# Mutating a nanobody against an MbcA/ParS/Xre antitoxin family protein

The target is an MbcA/ParS/Xre antitoxin family protein from Pseudoalteromonas, and the binder is a nanobody.

Target sequence: MDKVRQEDLQRTAQVALKTFFNIMKAWQIEPYKQKTLLGARGAHIYEQWQQGCAGSLSEDVLIRISYVIGIYRGLGLIFNDRLQADSWINKPNEHFDGLSALEYILDDVDEGLKNVRTLIDII

Starting nanobody, numbered sequentially along the chain as shown: EVQLVESGGGLVQAGGSLRLFCAASGFTISRHHMAWLRQAPGKRREWVALIPSSGSPHYADSVKDRFTISRDNAKNTVSLQMNSLKPEDTAIYFCARPESMKSILWGQGTQVTVSS

A model of the two together, with the target as the first chain:
């Protein structure tokens, strides 16, 4: 892998992770659940990523982050109030049989992210 | 009373087709987003297809190009044409009217069973 491509991958990873963690703060999601959303497996991977110490991210992780960003932005378009937008992911929801969207996502992250993103795009 | 009643489910062999119907009463579907969701045994409910009050239908990736949602405003019905059915499509199918970001009206469902 040439030096330019590796630097681009590192930059992409750093921007994606920074945005993800800003959203985690806005949604008040606890670290264990953040690890599950990312698929951060292995000793200290999550802590390294939280500190910006990522080389590159796998396609799966980048896709998960992109869905999280899309959900965040979509909520901001739907709700006039940023507090309502940021609280929605944690509120019980009839679309998910009384689970919150977050609880629904955590049961099967890739499928859950797609389904929640679709709801937000359609409403 | 507002109701959604699904019909057209049944047993079909893999590769076959079924058409589901949803009759709406107590409201006019023309002004609403309408959707189909499904729930397989032991699995959570997932959305399948949506037809907006205006604009183009949207589909889950797993059914895209095989399923077609449509509405008939004159009959106040929504339908789901299901082609090239797979055993994985076996589920109870629910017609639904999303009402808000957190609430949804849905019916009793109709069983679709796809045998291999």
């Amino acid at each position: 892998m040439d030096k330019v491509r590796q630097e681009d991958l590192q930059r992409t990873a750093q921007v994606a992770l920074k945005t993800f963690f800003n959203i985690m703060k806005a949604w008040q999601i606890e670290p264990y659940k953040q690890k599950t959303l990312l698929g951060a497996r292995g000793a200290h991977i999550y802590e390294q990523w939280q500190q910006g110490c990522a080389g590159s991210l796998s396609e799966d992780v980048l896709i998960r982050i992109s869905y999280v960003i899309g959900i965040y932005r979509g909520l901001g378009l739907i709700f006039n109030d940023r507090l309502q937008a940021d609280s929605w992911i944690n509120k019980p929801n009839e679309h998910f049989d009384g689970l919150s969207a977050l609880e629904y996502i955590l049961d099967d992250v890739d499928e859950g992210l797609k389904n929640v993103r679709t709801l937000i795009d359609i409403i | 009373e507002v109701q959604l009643v699904e019909s057209g489910g049944g047993l079909v062999q893999a590769g076959g087709s079924l058409r589901l119907f949803c009759a709406a009463s107590g409201f006019t579907i023309s002004r609403h987003h309408m959707a189909w969701l499904r729930q397989a045994p032991g699995k959570r409910r997932e959305w399948v297809a949506l037809i907006p009050s205006s604009g183009s239908p949207h589909y889950a990736d797993s059914v895209k190009d095989r399923f077609t949602i449509s509405r008939d405003n004159a009959k106040n019905t929504v339908s789901l044409q299901m082609n090239s059915l797979k055993p994985e499509d076996t589920a109870i199918y629910f017609c639904a009217r999303p009402e808000s970001m957190k609430s949804i009206l849905w019916g009793q469902g109709t069983q679709v069973t796809v045998s291999s």

The structures and the effects on binding described here all come from computational prediction; none was measured in a laboratory.

## Lys102Phe

The first variant carried Lys102Phe, in the CDR3 loop of the nanobody, and was predicted to improve binding by a large margin. In the starting design, Lys102 was held by a hydrogen bond between its backbone and the backbone of target Glu94, while its side chain showed no contact of its own. Phe102 kept that bond and also laid its ring against target Trp88 and Lys91. The likely reason is that a large aromatic side chain gained contact where the lysine side chain had none. Phe102 was carried forward into the working design.

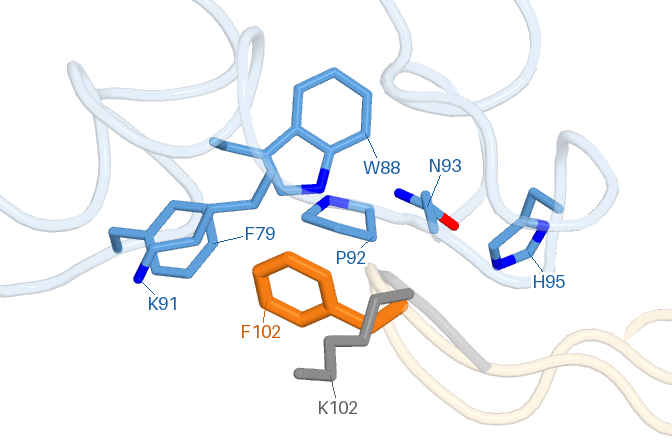
Close-up of Lys102Phe, with the old side chain in gray, the new one in orange and target residues including Trp88, Lys91 and Asn93 in blue. In every panel, a dashed line is a polar contact in that particular model; some don't hold up in repeat predictions, and the text doesn't count them.

## His33Pro and Phe102Met

This variant paired His33Pro in CDR1 with Phe102Met in CDR3, and its predicted affinity was about level with that of the working design. The His33 side chain had formed a hydrogen bond to the backbone of target Ile122; Pro33 lost it but still touched Ile122. Met102 kept the backbone bond to Glu94 and the contacts with Trp88 and Lys91, and reached Asn93 as well. Elsewhere, the nanobody's Arg44 gained contact with target Leu99. A plausible reading is that methionine, also large and hydrophobic, stood in adequately for phenylalanine, though the pair hides any small opposing effects. The working design stayed as it was.

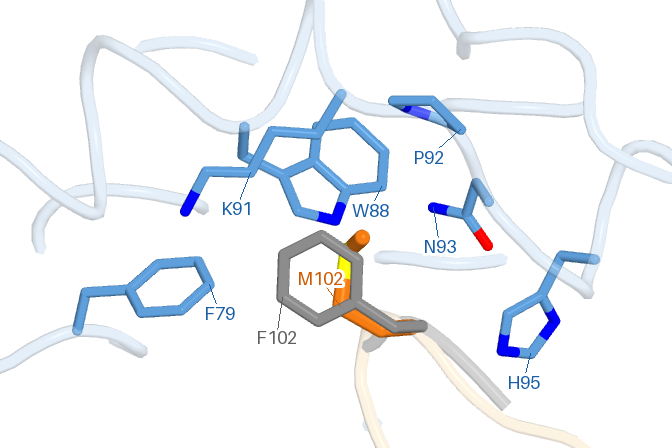
Close-up of Phe102Met, with target residues including Trp88, Lys91 and Asn93.

## His33Tyr and Ser100Thr

The next variant combined His33Tyr in CDR1 with Ser100Thr in CDR3, and it scored below the working design. Tyr33 rested against target Ile122 but no longer made the hydrogen bond that His33 had made to that residue's backbone. Thr100 preserved the one contact seen for Ser100, a hydrogen bond from its own backbone to target His95. The lost histidine bond is an obvious suspect, but the proline variant lost it too without a predicted penalty, so the contacts do not settle the matter. Neither mutation was kept.

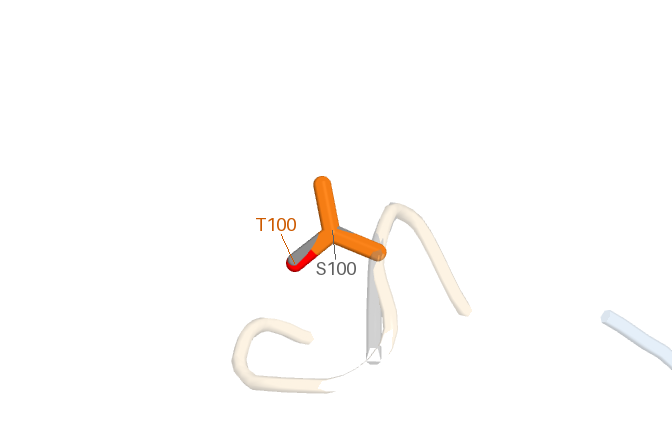
Close-up of Ser100Thr, where no target residue is close enough to be drawn.

## Ser103Asn and Ile104Gln

Here two neighboring CDR3 positions changed together, Ser103Asn and Ile104Gln, and the variant was predicted to impair binding. Asn103 retained the hydrogen bond from its backbone to target His95. Gln104 likewise retained its backbone bond to target Glu94 and its contact with His95, but its side chain no longer touched Glu94. In the framework, Arg44 lost a side-chain hydrogen bond to the backbone of target Tyr104, while Arg45 gained contact with target Asp97. Replacing a hydrophobic side chain with a polar one at position 104 may have been costly, but the pair does not isolate it. The working design was unchanged.

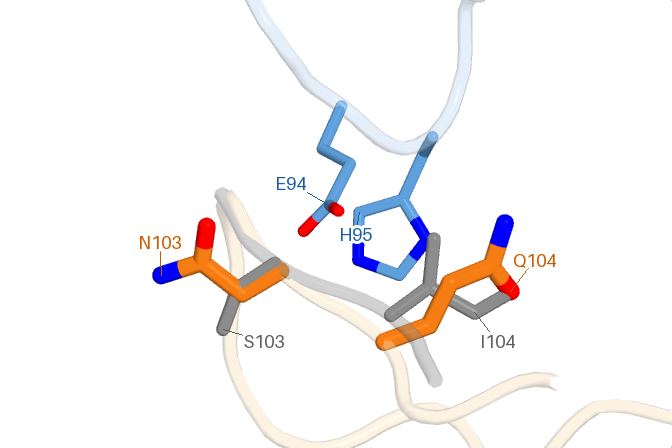
Close-up of Ser103Asn and Ile104Gln, with target residues Glu94 and His95.

## Pro98Ile and Met101Ile

This variant brought Pro98Ile and Met101Ile into CDR3, and its predicted affinity rose plainly above that of the working design. Pro98 had touched target Ile123; Ile98 turned up against His95 instead. Met101 had sat among target Ile78, Phe79, Trp88 and Ile123, with hydrogen bonds from its backbone to Trp88 and Asn93, and Ile101 reproduced all of this. Phe102, itself unaltered, gained contact with Phe79. Isoleucine probably suits position 101 because it is hydrophobic like its surroundings, but the gain cannot be divided between the two mutations. Both were carried forward.

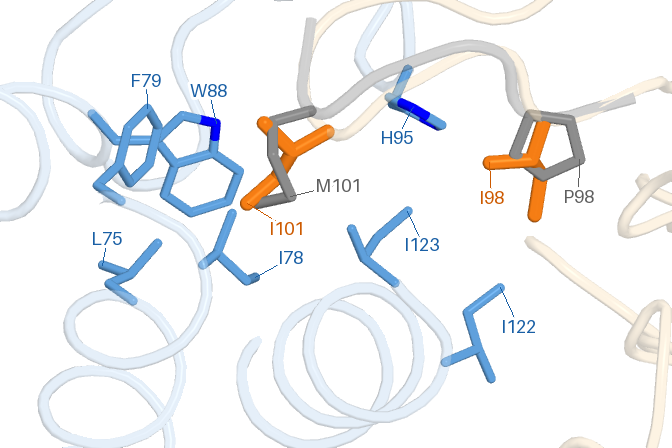
Close-up of Pro98Ile and Met101Ile, with target residues including Ile78, Phe79, Trp88, His95 and Ile123.

## Ser103Gly

Ser103Gly was tried alone in CDR3 and was computed to be neutral, with binding about equal to that of the working design. The only contact seen for Ser103 was a hydrogen bond from its backbone to target His95, and Gly103 made the same one. Since glycine has no side chain to speak of, the inference is that the serine side chain contributed little here. Ser103 remained in the working design.

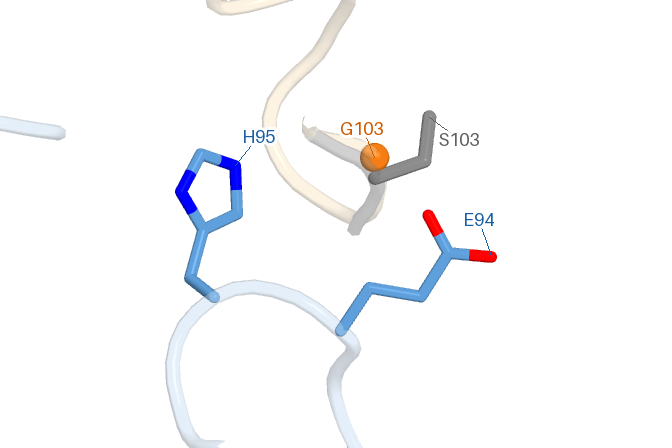
Close-up of Ser103Gly, with target residues Glu94 and His95.

## Ile98Leu and Phe102Leu

With Ile98Leu and Phe102Leu introduced together in CDR3, the variant scored below the working design. Leu98 kept the contact with target His95 and added Ile122 and Ile123. Leu102 held on to Trp88, Lys91 and the backbone bond to Glu94 and reached Asn93, but lost Phe79. The His33 side chain also gave up its hydrogen bond to the backbone of Ile122. With gains and losses this evenly mixed, the contacts do not explain the predicted drop, and neither leucine can be singled out. The working design kept Ile98 and Phe102.

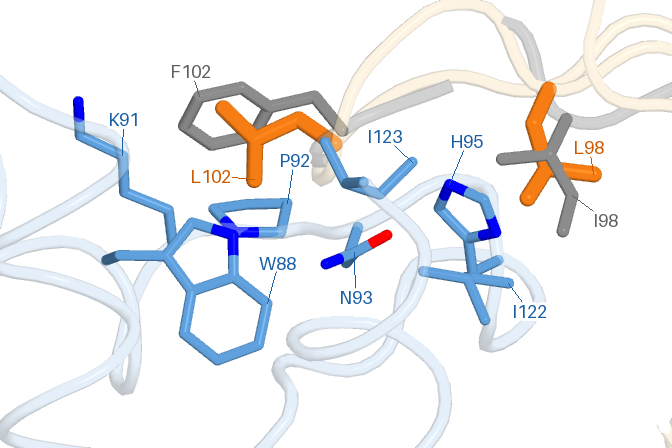
Close-up of Ile98Leu and Phe102Leu, with target residues including Trp88, Lys91, Asn93, His95 and Ile123.

## Ser100Asn

Ser100Asn, a single mutation in CDR3, was predicted to leave binding essentially unchanged. Ser100 met the target through a hydrogen bond from its backbone to His95, and Asn100 did the same. Neither side chain showed a contact of its own, which probably explains why exchanging one small polar residue for another made so little difference. The serine stayed.

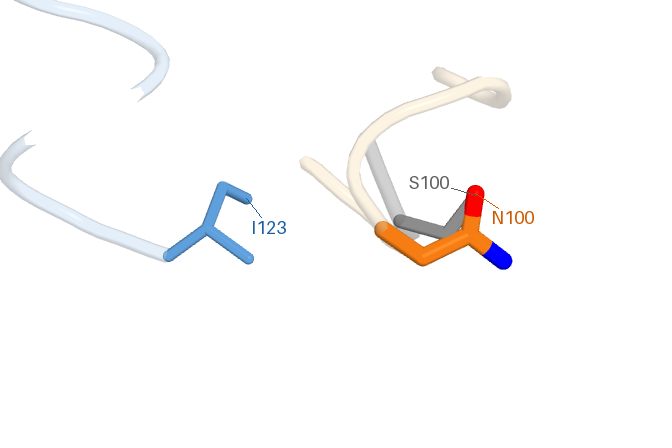
Close-up of Ser100Asn, with target residue Ile123.

## Ser100Gln and Ile101Ser

Ser100Gln and Ile101Ser were made together in CDR3, and predicted affinity fell a long way. In the working design, Ser100 offered its backbone bond to His95, and Ile101 lay among Ile78, Phe79, Trp88 and Ile123 of the target. For the variant, the model could not place the nanobody with confidence, so there are no new contacts to compare. A small polar serine is probably a poor substitute for isoleucine in such hydrophobic surroundings, although Ser100Gln may have contributed. Both mutations were dropped.

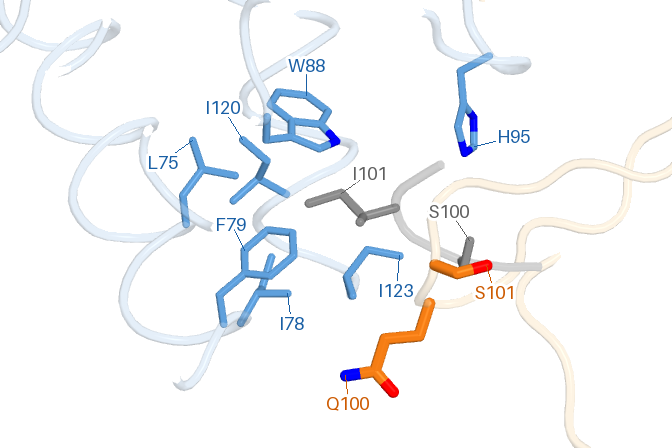
Close-up of Ser100Gln and Ile101Ser, laid onto the earlier design's placement, with target residues including Ile78, Phe79, Trp88 and Ile123.

## Ser100Glu and Phe102Gln

This CDR3 variant joined Ser100Glu to Phe102Gln and was computed to be unfavorable relative to the working design. Glu100 kept the backbone hydrogen bond to target His95. Gln102 kept its backbone bond to Glu94 and its contact with Trp88 and formed a new hydrogen bond with Asn93, but it lost Phe79 and Lys91. The new bond may not have repaid the lost contact, yet the negative charge added at position 100 could equally be involved. The working design was retained.

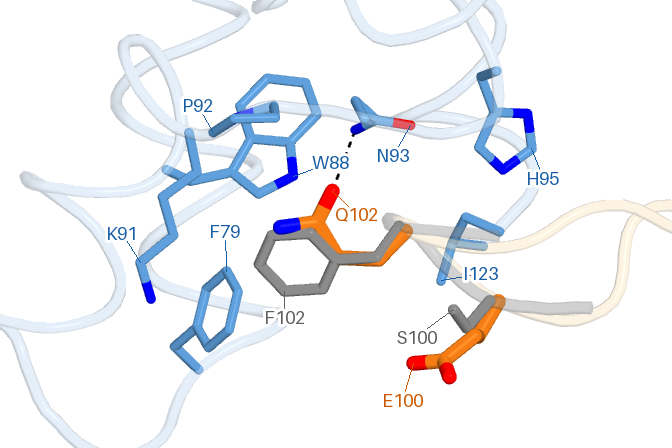
Close-up of Ser100Glu and Phe102Gln, with target residues including Phe79, Trp88, Lys91 and Asn93.

## Ile104Tyr

Ile104Tyr, on its own in CDR3, was predicted to impair binding severely. On paper, little was lost: the nanobody's Tyr104 kept the backbone hydrogen bond to target Glu94, still touched Glu94 and His95, and even added a hydrogen bond with His95. The listed contacts therefore do not account for the result. One possibility is that tyrosine is simply too bulky for this spot. Ile104 was kept.

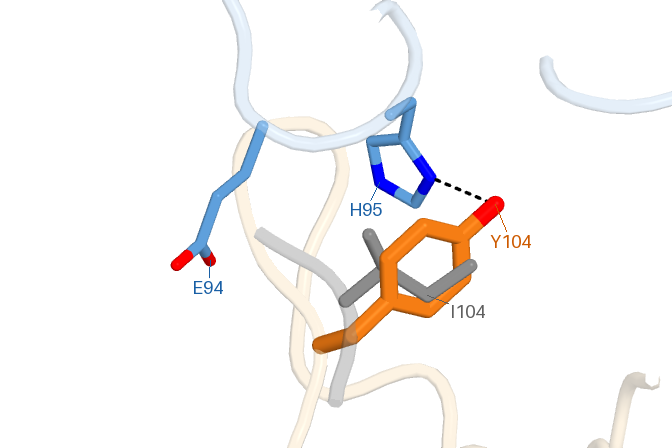
Close-up of Ile104Tyr, with target residues Glu94 and His95.

## Ile101Asn

Another single mutation, Ile101Asn in CDR3, scored far below the working design. Ile101 had been surrounded by target Ile78, Phe79, Trp88 and Ile123, with backbone hydrogen bonds to Trp88 and Asn93. Once asparagine took its place, the prediction no longer gave a reliable arrangement of the two proteins. The probable cause is polarity, since asparagine's amide is ill-suited to a hydrophobic environment. As this mutation was made alone, the predicted loss belongs to it, and Ile101 stayed.

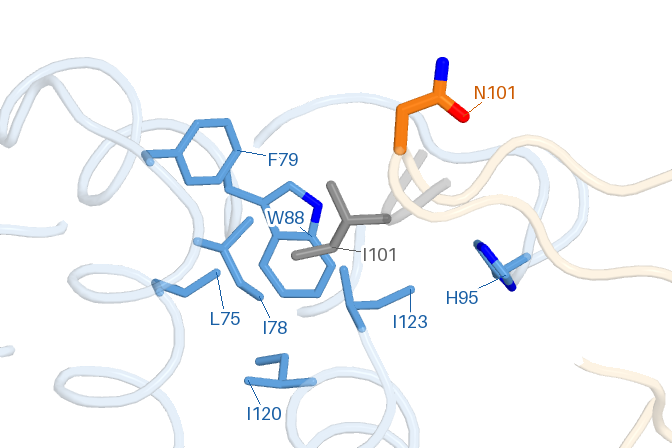
Close-up of Ile101Asn, laid onto the earlier design's placement, with target residues including Ile78, Phe79, Trp88 and Ile123.

## Ile101Leu and Phe102Tyr

Ile101Leu and Phe102Tyr, adjacent in CDR3, gave a variant whose predicted affinity matched that of the working design. Leu101 preserved every contact of Ile101, including both backbone hydrogen bonds, and also touched target Leu119 and Ile120. Tyr102 repeated the contacts of Phe102 with Phe79, Trp88, Lys91 and the Glu94 backbone. Both replacements kept the character of the originals, one hydrophobic and one aromatic, which may be why the prediction barely moved. The working design was not replaced.

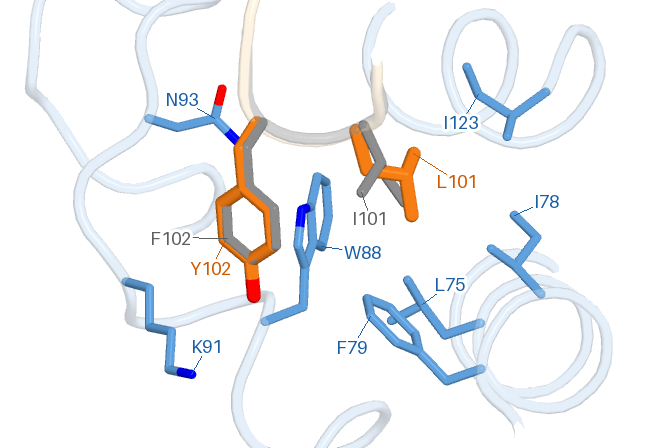
Close-up of Ile101Leu and Phe102Tyr, with target residues including Ile78, Phe79, Trp88, Lys91 and Ile123.

## Ile101Leu and Ile104Tyr

Ile101Leu appeared again, this time with Ile104Tyr, and the pair was predicted to be strongly detrimental to binding. The working design's contacts at these positions, with the hydrophobic cluster around Ile101 and with Glu94 and His95 beside Ile104, could not be traced in the variant, because no trustworthy placement emerged. Tyrosine at 104 is the likelier culprit: alone it had produced a similarly large predicted loss, whereas Leu101 had been tolerated alongside Tyr102. Neither mutation was kept.

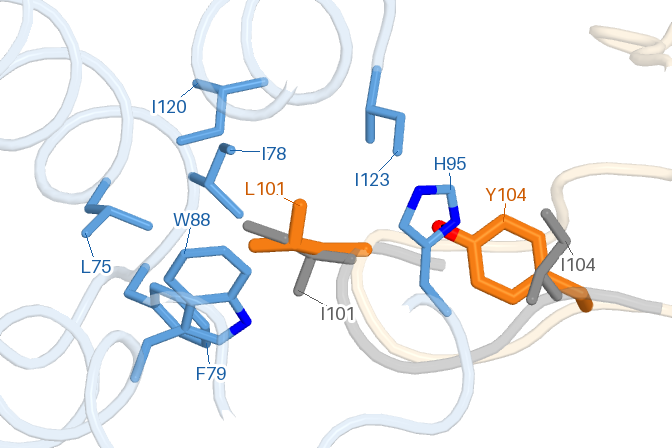
Close-up of Ile101Leu and Ile104Tyr, with target residues including Ile78, Phe79, Trp88 and His95.

## Leu50Met and Ile104Val

This variant set Leu50Met in CDR2 beside Ile104Val in CDR3, and it scored level with the working design. Met50 touched target Ile122 just as Leu50 had. Val104 kept the backbone bond to Glu94 and the contacts with Glu94 and His95. Around them, the Arg44 side chain gained a hydrogen bond to the backbone of target Asp108, while His33 lost its bond to the Ile122 backbone. Both mutations exchanged one hydrophobic side chain for another, a plausible reason for the small net effect. The working design stood.

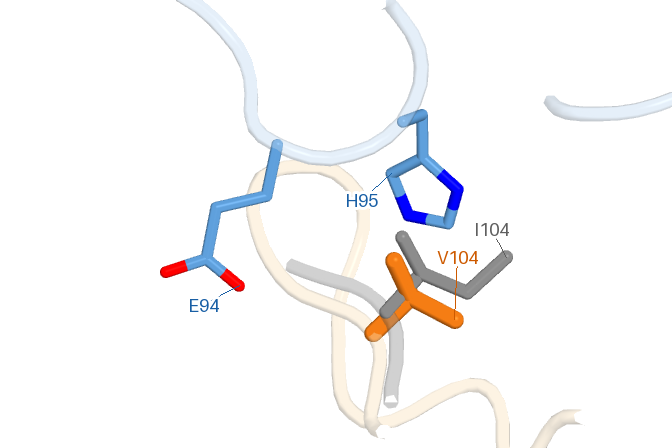
Close-up of Ile104Val, with target residues Glu94 and His95.

## His58Phe and Ser100Ala

His58Phe in CDR2 was combined with Ser100Ala in CDR3, and the variant was predicted to bind far less well than the working design. His58 had rested against target Thr118, and Ser100 had supplied its backbone hydrogen bond to His95. The variant could not be positioned reliably, so its contacts are unknown. Position 100 had accepted asparagine without a predicted penalty, which casts some suspicion on the larger, nonpolar phenylalanine at 58, but no variant separates the two. Both original residues were retained.

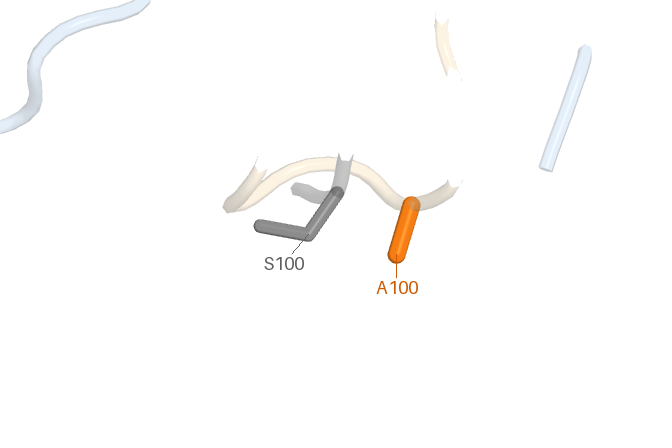
Close-up of Ser100Ala, where no target residue is close enough to be drawn.

## Pro52Asn and Phe102Val

Pro52Asn in CDR2 and Phe102Val in CDR3 were introduced together, and predicted affinity fell. Pro52 had made only marginal contact with target Ile122, and Asn52 had no lasting contact at all. Val102 kept the backbone bond to Glu94, but its side chain lost Phe79, Trp88 and Lys91. Valine is probably too small to replace the phenylalanine ring, though Pro52Asn may share the blame. The working design was left alone.

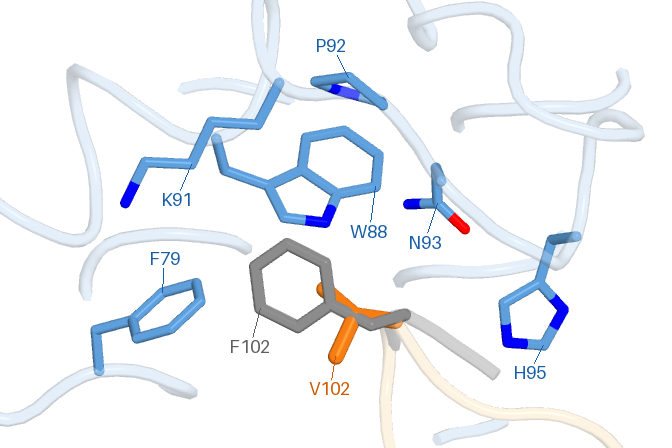
Close-up of Phe102Val, with target residues including Phe79, Trp88, Lys91 and Asn93.

## Phe102Asn and Ile104Leu

This variant paired Phe102Asn with Ile104Leu in CDR3, and it was predicted to improve binding plainly over the working design. Asn102 gave up the ring's contacts with Phe79, Trp88 and Lys91, along with the backbone bond to Glu94, and formed a hydrogen bond with Trp88. Leu104 kept its backbone bond to Glu94 and its contact with His95, but its side chain no longer rested against Glu94. Ile101 lost its backbone bond to Trp88.

The gains lay in the framework. Arg44 left target Tyr104 and met Asp97, with its side chain bonded to that residue's backbone, and Arg45 formed a backbone hydrogen bond to Asp97. Bringing positive arginines to a negative aspartate may have helped, but the two mutations were never tested apart. Both were carried forward.

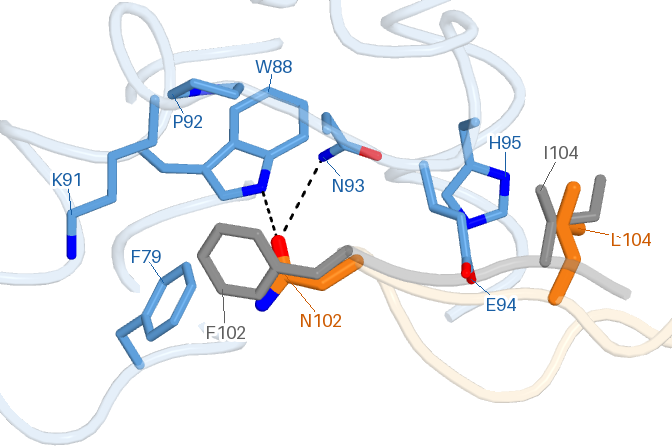
Close-up of Phe102Asn and Ile104Leu, with target residues including Phe79, Trp88, Lys91, Glu94 and His95.

## The best design

That last variant was the overall best. It differs from the starting nanobody by Pro98Ile, Met101Ile, Lys102Asn and Ile104Leu, and its predicted affinity is far higher.

Best design: EVQLVESGGGLVQAGGSLRLFCAASGFTISRHHMAWLRQAPGKRREWVALIPSSGSPHYADSVKDRFTISRDNAKNTVSLQMNSLKPEDTAIYFCARIESINSLLWGQGTQVTVSS

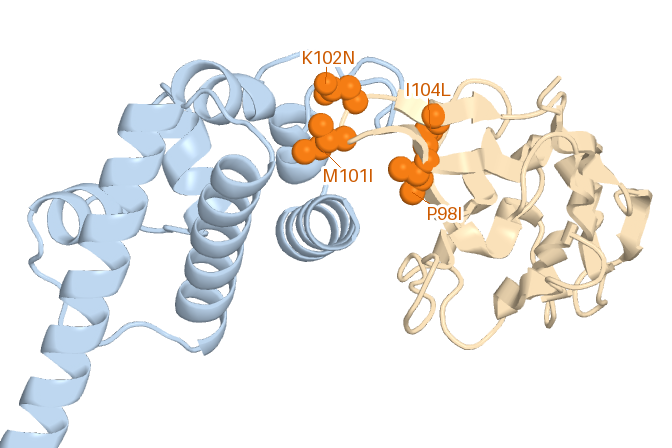
The whole final complex, with the target in pale blue, the nanobody in pale orange and the side chains that differ from the start as orange spheres.

## What this target wants from a binder

The predictions favor a CDR3 loop with a hydrophobic anchor at position 101, set among target Ile78, Phe79 and Trp88. Methionine, isoleucine and, in one pair, leucine all made those contacts. Asparagine alone was predicted to be very damaging, and serine fared as badly in a pair, so polar residues are best avoided there.

Position 104, beside His95, favors a mid-sized hydrophobic side chain. Isoleucine, valine and leucine all appeared in variants that held or gained ground, while tyrosine alone brought a large predicted loss. Glutamine, tested only in a pair, also did poorly.

Position 102 is less simple. Phenylalanine was predicted to be much better than lysine, and tyrosine and methionine held level in pairs, while leucine, valine and glutamine appeared in weaker pairs. Yet asparagine belongs to the best design, alongside Leu104. An aromatic residue is the better-supported general choice, and asparagine is an option whose benefit may depend on its partner.

Positions 100 and 103 reach His95 through their backbones. Asn100 and Gly103 were each neutral alone, so the loop's course probably matters more than these side chains, though that is no license for any residue: several pairs involving them did worse. At position 98, isoleucine arrived in a favorable pair and leucine in an unfavorable one, which leaves its own preference open.

Outside CDR3, the contacts suggest keeping a hydrophobic residue at 50 against Ile122, His58 against Thr118, and Arg44 and Arg45 near the negative charge of Asp97. In the best design, Arg45 forms a salt bridge with Asp97, and the nanobody's Asp61 forms one with Lys114, although Asp61 also lies near the like charge of Glu111. The arginines and Asp61 were never varied, so their value is read from contacts alone.